# A minibinder on a Corynebacterium regulator, change by change

The surface we are looking at is a largely hydrophobic patch, formed by neighboring helices and bordered by loops. It belongs to a putative HTH3-family transcriptional regulator from Corynebacterium, and our binder is a 73-residue helical miniprotein that lies across it. Every structure and outcome here is computed, and none has been measured in the laboratory.

Here is the target: MTLTSPTTTDHNQDDNADSVIIPAPHPGEILKLGFLEPLAITQYRLAKDLGVSESQISRLVRGQIGLSASLAVRLAAYFGNSAEFWVGIQESHDLFHARQNTDISNIPS

And here is the starting binder: SEEEKEIEKLLKEIEEILDEYEKPGNNLGNFLYDFERDYKNNKKNLKQQVKIYKALKKIFKKYLEIAKELKAQ

Computed backbone of the complex, before any changes:
Amino acid sequence: MTLTSPTTTDHNQDDNADSVIIPAPHPGEILKLGFLEPLAITQYRLAKDLGVSESQISRLVRGQIGLSASLAVRLAAYFGNSAEFWVGIQESHDLFHARQNTDISNIPS
Amino acid sequence: SEEEKEIEKLLKEIEEILDEYEKPGNNLGNFLYDFERDYKNNKKNLKQQVKIYKALKKIFKKYLEIAKELKAQ
Repeated sequence: MTLTSPTTTDHNQDDNADSVIIPAPHPGEILKLGFLEPLAITQYRLAKDLGVSESQISRLVRGQIGLSASLAVRLAAYFGNSAEFWVGIQESHDLFHARQNTDISNIPS
Repeated sequence: SEEEKEIEKLLKEIEEILDEYEKPGNNLGNFLYDFERDYKNNKKNLKQQVKIYKALKKIFKKYLEIAKELKAQ
């Protein structure tokens, strides 16, 4: 988008979407497709090893609940990555949806 | 090692994918650098990490394609 494209922004204009669409997978999708399936780890085994309910893991994987900071810490310990990785994915997902679903047209700038 | 070279290549490819869309303030790519440091400190998991990064690349590539389609609209 040319910089300060006025209110008449052409919606066919690519590159103009400087704040529009950041692909933001749900953390459950990252967990399922990025970690569990490639490593052949079942949701049952993950839940048992993390000390959480199978229901929580299942709902997370299906995108029905978000990823808590506590679960992010457990996942990081289990997989050997950072809790910030998991929290960052959740944050990006939440902001993507909030930007799509929040009317800010009345907020002074 | 062969796994280390593959992981470094995968991380670079993922960075390139994310850089194409990443807005200021989106730090998903930075978290993948933490994985690179972790694999160097935990050589017993290198083959596991290759599998994870291959899968992550597929996921982010999918979202790249979605974003390109939306941006072109």

The binder's third helix makes most of the contacts. Its Gln48, Lys51, Ile52 and Ala55 cover the target from Gly34 to Leu39, while its Leu56 and Ile59 meet target Ile30. Binder Lys62 and Tyr63 both engage target Glu29. The second helix lays Phe31 and Phe35 against target Phe85, and the first reaches the target loop at Ile22 and Pro23.

Each trial is compared with the best design so far, which we call the reference. Changed residues are always the binder's.

## Trial 1: Valine in place of Phe35, asparagine in place of Gln73

The binder bearing these changes is predicted to engage the target about as tightly as the reference does, so neither is kept. Valine, though smaller, still reaches target Phe85, and the terminal residue stays free. As the pose shifts, binder Asp38 gains a hydrogen bond to target Ser82 and binder Lys51 leaves target Pro38.

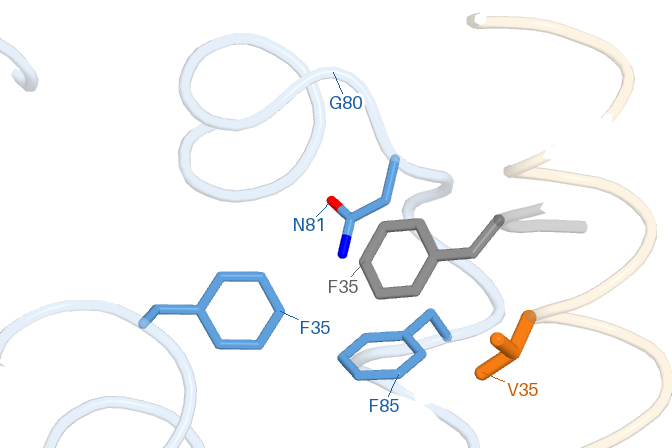
Valine (orange) in place of Phe35 (gray), with target Phe35, Asn81 and Phe85 in blue. Each close-up shows one of several predicted models, with close polar atoms joined by dashes; some don't hold up in repeat predictions, and the text doesn't count them.

## Trial 2: Tryptophan in place of Tyr21, asparagine in place of Lys71

Carrying this pair, the binder forms a modelled interaction that roughly matches the reference's. The first-helix ring moves from target Pro23 to Ile22, which binder Asn26 also meets. Where lysine had no lasting partner, Asn71 touches target Val20 and hydrogen-bonds to the backbone of target Ile21. The extra contacts bring no evident advantage, and the reference stands.

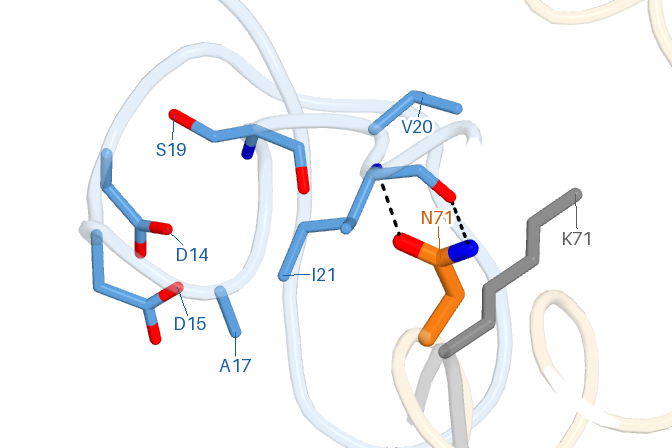
Asparagine in place of Lys71, near target Val20 and Ile21.

## Trial 3: Alanine in place of Asp34, tyrosine in place of Ala55

When these changes enter the reference, predicted binding declines, and both are dropped. Ala55 sits against target Gly34 and Pro38, whereas tyrosine keeps only Pro38. Position 34 goes from grazing target Ser82 to resting on Phe85, and the shifted pose adds hydrogen bonds elsewhere. The ring may be too bulky for such closely spaced helices, but we cannot separate the two changes.

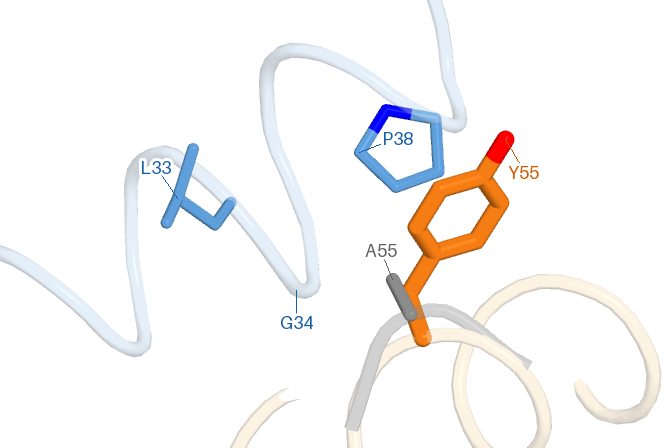
Tyrosine in place of Ala55, with target Leu33, Gly34 and Pro38.

## Trial 4: Tyrosine in place of Phe35, leucine in place of Ala72

This pair is computed to be about neutral for binding and is set aside. Tyrosine retains target Phe85 and adds Asn81, while position 72 remains off the interface. Binder Leu28 picks up target Ser92, but binder Lys51 loses target Pro38.

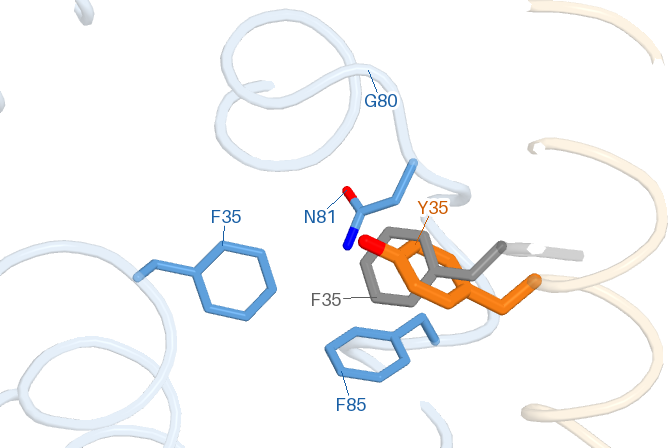
Tyrosine in place of Phe35, beside target Asn81 and Phe85.

## Trial 5: Methionine in place of Lys51, tyrosine in place of Gln73

For these two changes the predicted verdict is neutral, and we keep the reference. Methionine covers target Pro38 and Leu39 as lysine does, suggesting that this contact uses lysine's hydrocarbon stem more than its charge. Tyr73 finds no stable partner.

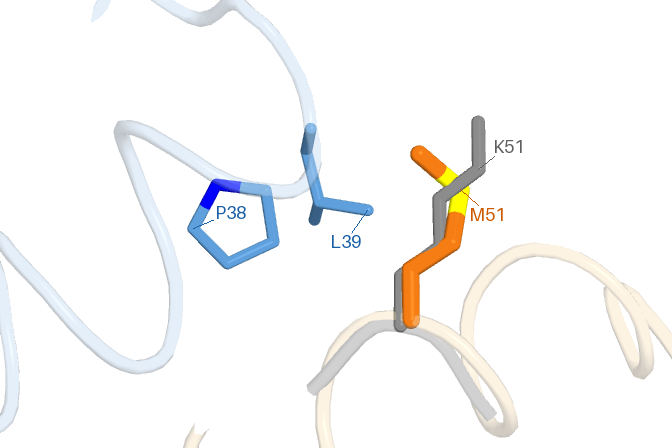
Methionine in place of Lys51, with target Pro38 and Leu39.

## Trial 6: Leucine in place of Gln73

With this leucine, the binder is expected to hold the target about as tightly as the reference does. Neither side chain at the chain's end settles on the target, and glutamine stays.

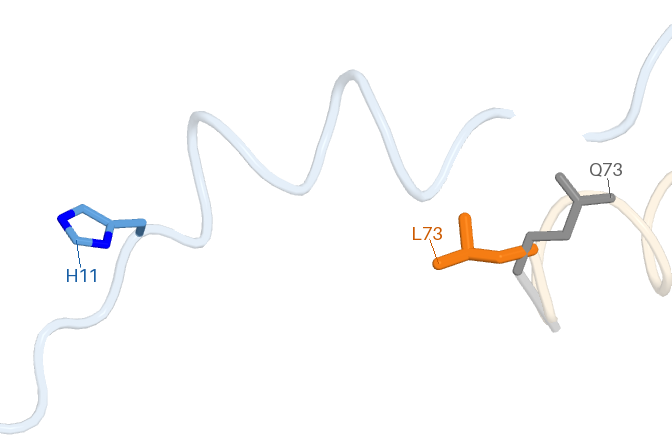
Leucine in place of Gln73, with target His11.

## Trial 7: Asparagine in place of Ala67

Carrying this asparagine, the binder makes a predicted interaction on a par with the reference's. Alanine, late in the third helix, rests against target Pro23, which the more polar asparagine only brushes. Loosening that contact seems to cost little, and alanine remains.

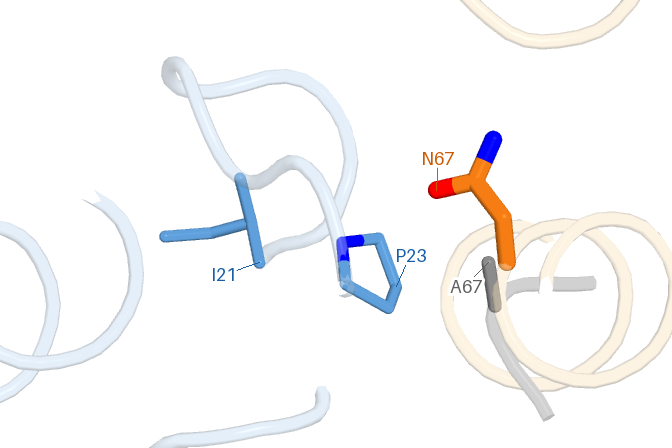
Asparagine in place of Ala67, near target Ile21 and Pro23.

## Trial 8: Arginine in place of Lys23

When arginine goes into this first-helix position, computed binding holds steady. Both long, positive side chains lie against target Ile22, which offers no charge to pair with. We stay with lysine.

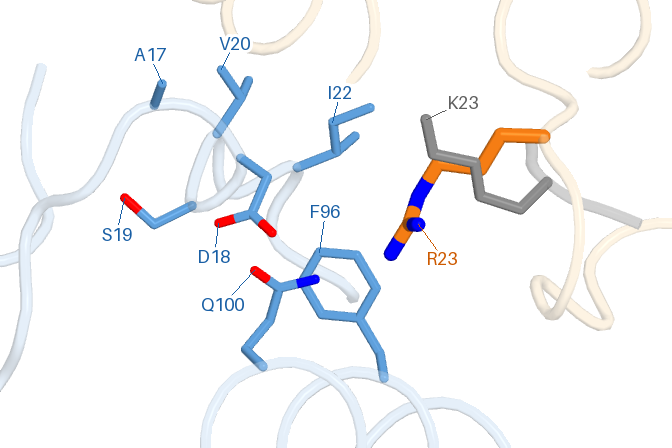
Arginine in place of Lys23, near target Val20, Ile22 and Phe96.

## Trial 9: Glutamine in place of Phe35

Glutamine here is predicted to be essentially neutral and is not adopted. It keeps target Phe85 and adds Asn81. Binder Leu56 also reaches that ring, while binder Lys51 loses target Pro38. Together with valine and tyrosine, this suggests that position 35 need not be aromatic.

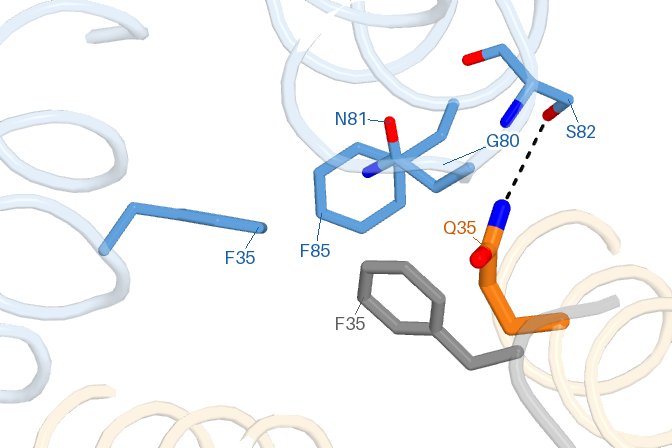
Glutamine in place of Phe35, with target Asn81, Ser82 and Phe85.

## Trial 10: Lysine in place of Asp38

Looking at this charge reversal, we get a neutral computed verdict. The second-helix aspartate only skims the target loop from Gly80 to Ser82, and lysine, in a shifted pose, makes no lasting contact. There is probably little to lose, and the reference is unchanged.

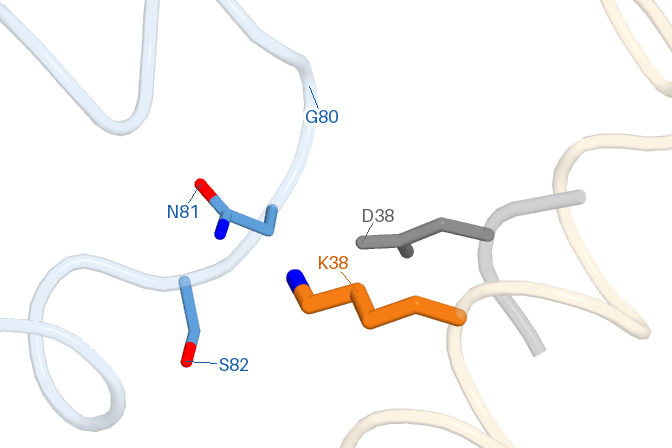
Lysine in place of Asp38, with target Gly80, Asn81 and Ser82.

## Trial 11: Arginine in place of both Lys51 and Lys62

The binder bearing both arginines engages the target about as tightly as the reference in the prediction, so the lysines stay. Arg51 keeps target Leu39 but loses Pro38, and Arg62 gives up the salt bridge to target Glu29. That bridge may contribute little, as is common where water competes for the charges.

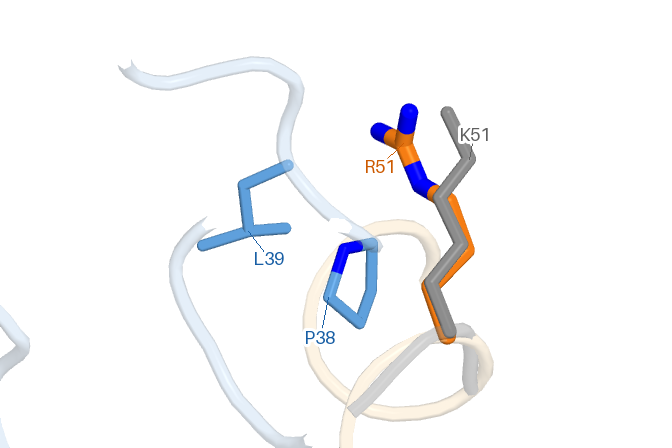
Arginine in place of Lys51, beside target Pro38 and Leu39.

## Trial 12: Isoleucine in place of Leu70

With this isomer, the modelled interaction is about as strong as the reference's, and leucine remains. A faint touch on target Ile21 disappears. Elsewhere, binder Asp38 gains a hydrogen bond to target Ser82 as binder Lys51 parts from target Pro38.

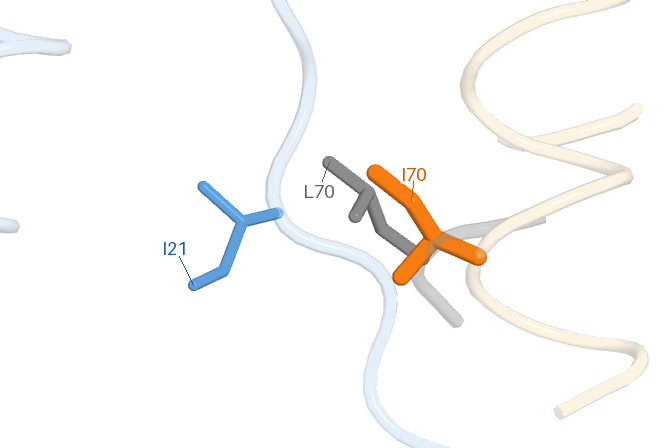
Isoleucine in place of Leu70, with target Ile21.

## Trial 13: Tyrosine in place of Ile59, leucine in place of Ala72

When we introduce this pair, predicted binding stays level, and neither is retained. Tyrosine keeps target Ile30 and Leu33, adds Pro25 and hydrogen-bonds to Glu29, while binder Leu72 stays free. The pose shifts and gains other contacts, but binder Lys62 and Tyr63 lose their polar bonds to that same glutamate. Gains and losses may simply cancel.

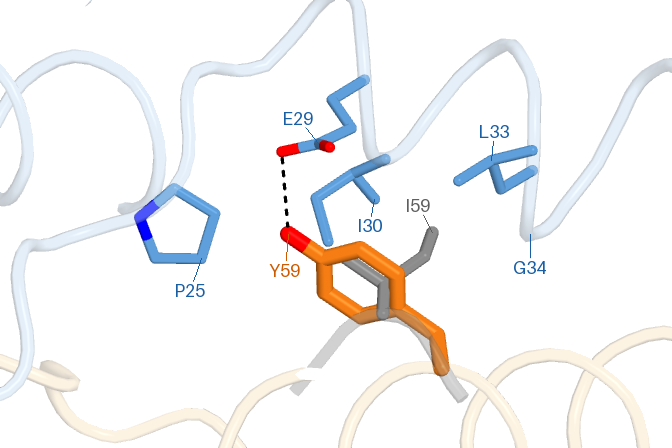
Tyrosine in place of Ile59, among target Pro25, Glu29, Ile30 and Leu33.

## Trial 14: Phenylalanine in place of Leu28

This loop change is expected to be neutral for binding and is not carried forward. Leucine just grazes target Ile89, whereas the ring settles on target Pro25, apparently trading one hydrophobic neighbor for another.

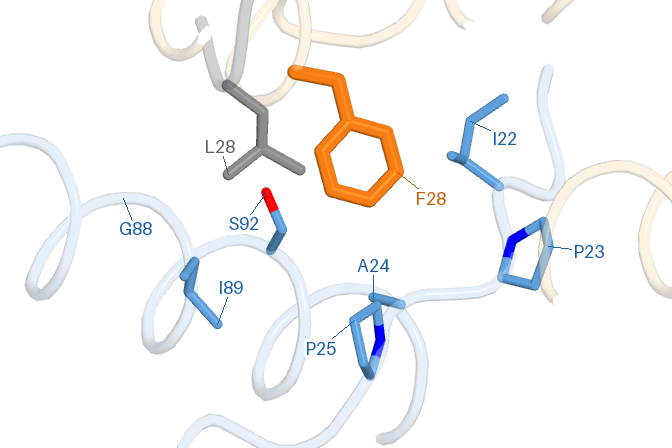
Phenylalanine in place of Leu28, near target Pro25, Ile89 and Ser92.

## Trial 15: Leucine in place of Pro24

For this leucine the predicted verdict is favorable, and the variant becomes the reference. Proline, at the end of the first helix, has no lasting contact, and leucine only brushes target Ile22. But the pose shifts: binder Tyr21 hydrogen-bonds to the backbone of target Pro23, and binder Leu70 meets target Val20. The benefit may be indirect, since removing proline's ring frees the backbone to adjust.

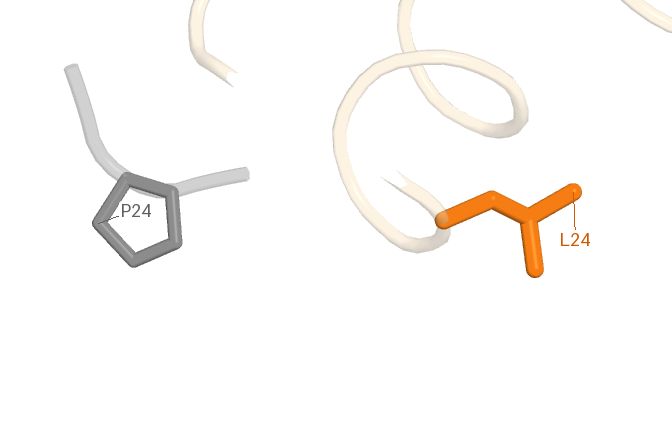
Leucine in place of Pro24, with the old binder laid onto the new pose and no target residue close enough to draw.

## Trial 16: Glycine in place of Asn26, threonine in place of Phe31

The binder bearing these changes is predicted to engage the target more tightly than the reference does, and both join Leu24. Position 26 swaps a light touch on target Arg99 for one on Ile22. In the reference, binder Phe31 lies on target Gly88 and Ile89, whereas threonine meets target Phe85. Binder Lys71 gains target Ile22, and binder Asn42 loses target Gly80.

A more flexible loop and a smaller side chain could let the second helix seat better, although neither change can take the credit alone.

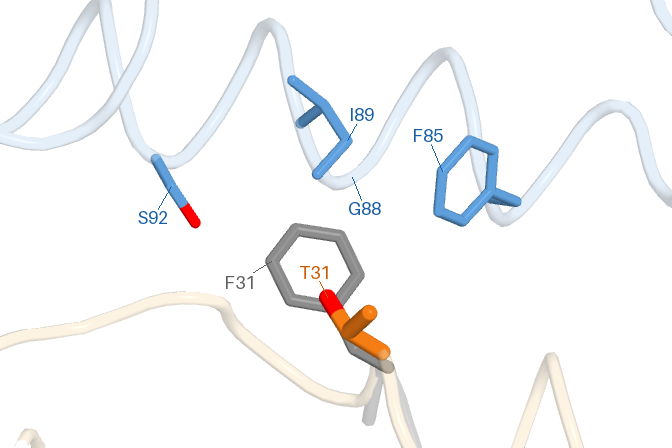
Threonine in place of Phe31, with target Phe85, Gly88 and Ile89.

## Trial 17: Arginine in place of Tyr63

Carrying this arginine, the binder forms a computed interaction comparable to the reference's, so tyrosine stays. The ring spans target Pro23 to Pro25 and hydrogen-bonds to Glu29. Arginine keeps Pro25 and bonds to the Pro23 backbone instead. Farther away, contacts with target Phe85 and Ser82 give way to others with Val87, Ile89 and Ser92, perhaps an even exchange.

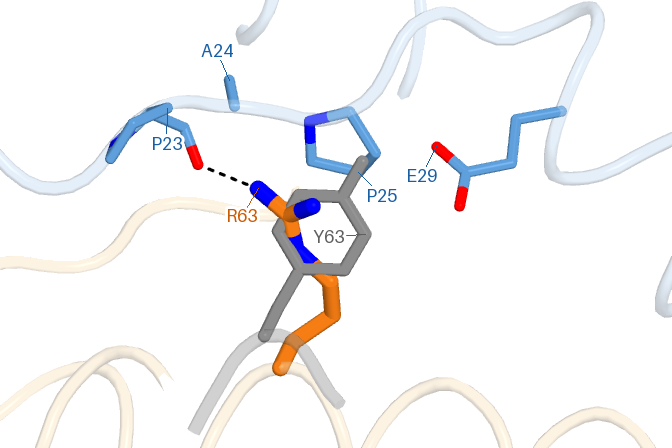
Arginine in place of Tyr63, with target Pro23, Ala24, Pro25 and Glu29.

## Trial 18: Lysine in place of Glu15

When this lysine is introduced, modelled binding is essentially unchanged. The first-helix position has no steady contact with the target under either charge, and we retain glutamate.

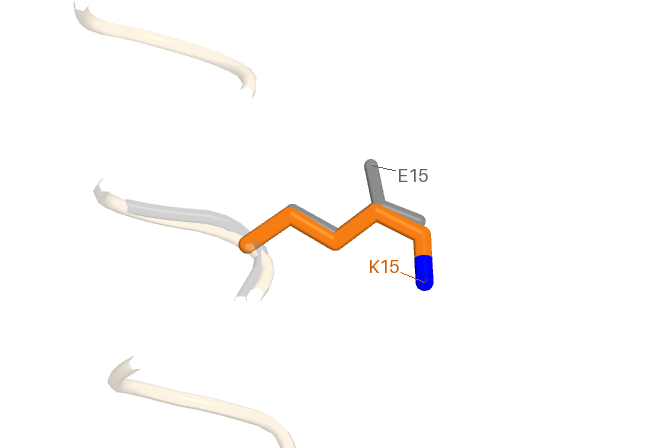
Lysine in place of Glu15, with no target residue near enough to show.

## Trial 19: Threonine in place of Asp34

Threonine here is favorable for predicted binding and is kept. Like aspartate, it lies against target Glu84 and Phe85. The new contacts come from its neighbors: binder Thr31 hydrogen-bonds to the backbone of target Phe85, and binder Leu28 meets target Ile89 and makes a backbone hydrogen bond to target Ser92. Binder Arg37 loses its bond to target Ser82.

Removing a negative charge beside target Glu84 plausibly relieves repulsion. Alanine also removes it in the unfavorable third trial, but there it comes with Tyr55 and a different reference, so the explanation remains tentative.

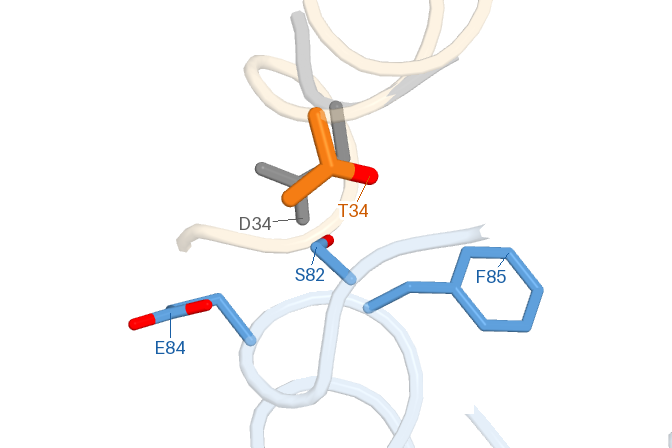
Threonine in place of Asp34, with target Ser82, Glu84 and Phe85.

## What this target wants from a binder

The best design of the series combines Leu24, Gly26, Thr31 and Thr34. Its predicted binding is far better than the starting binder's, and its interface is modelled with confidence.

Here is its sequence: SEEEKEIEKLLKEIEEILDEYEKLGGNLGNTLYTFERDYKNNKKNLKQQVKIYKALKKIFKKYLEIAKELKAQ

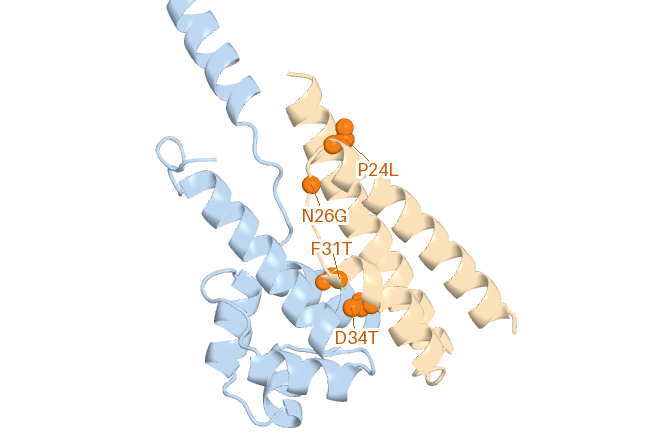
The whole final complex, with the target pale blue, the binder pale orange and side chains that differ from the start as orange spheres.

The predictions favor a third helix with a hydrophobic face, where binder Ile52, Ala55, Leu56, Ile59 and Phe60 cover the target between Ile30 and Leu39. Most of these positions are never varied, so their role is inferred from contacts. Binder Tyr21, Tyr63, Ile66 and Leu70 hold the target loop from Val20 to Pro25, with leucine preferred to proline at binder position 24.

Against the target helix from Glu84 to Ser92, they favor small, uncharged side chains: threonine at binder position 34, and threonine at 31 together with glycine at 26. Binder positions 35 and 51 accept varied chemistry, while changes at 15, 72 and 73 offer no evident gain.

What they suggest avoiding in the binder is proline at 24, an acidic residue facing target Glu84 and, less certainly, a bulky ring at 55, where the third helix passes close to target Gly34.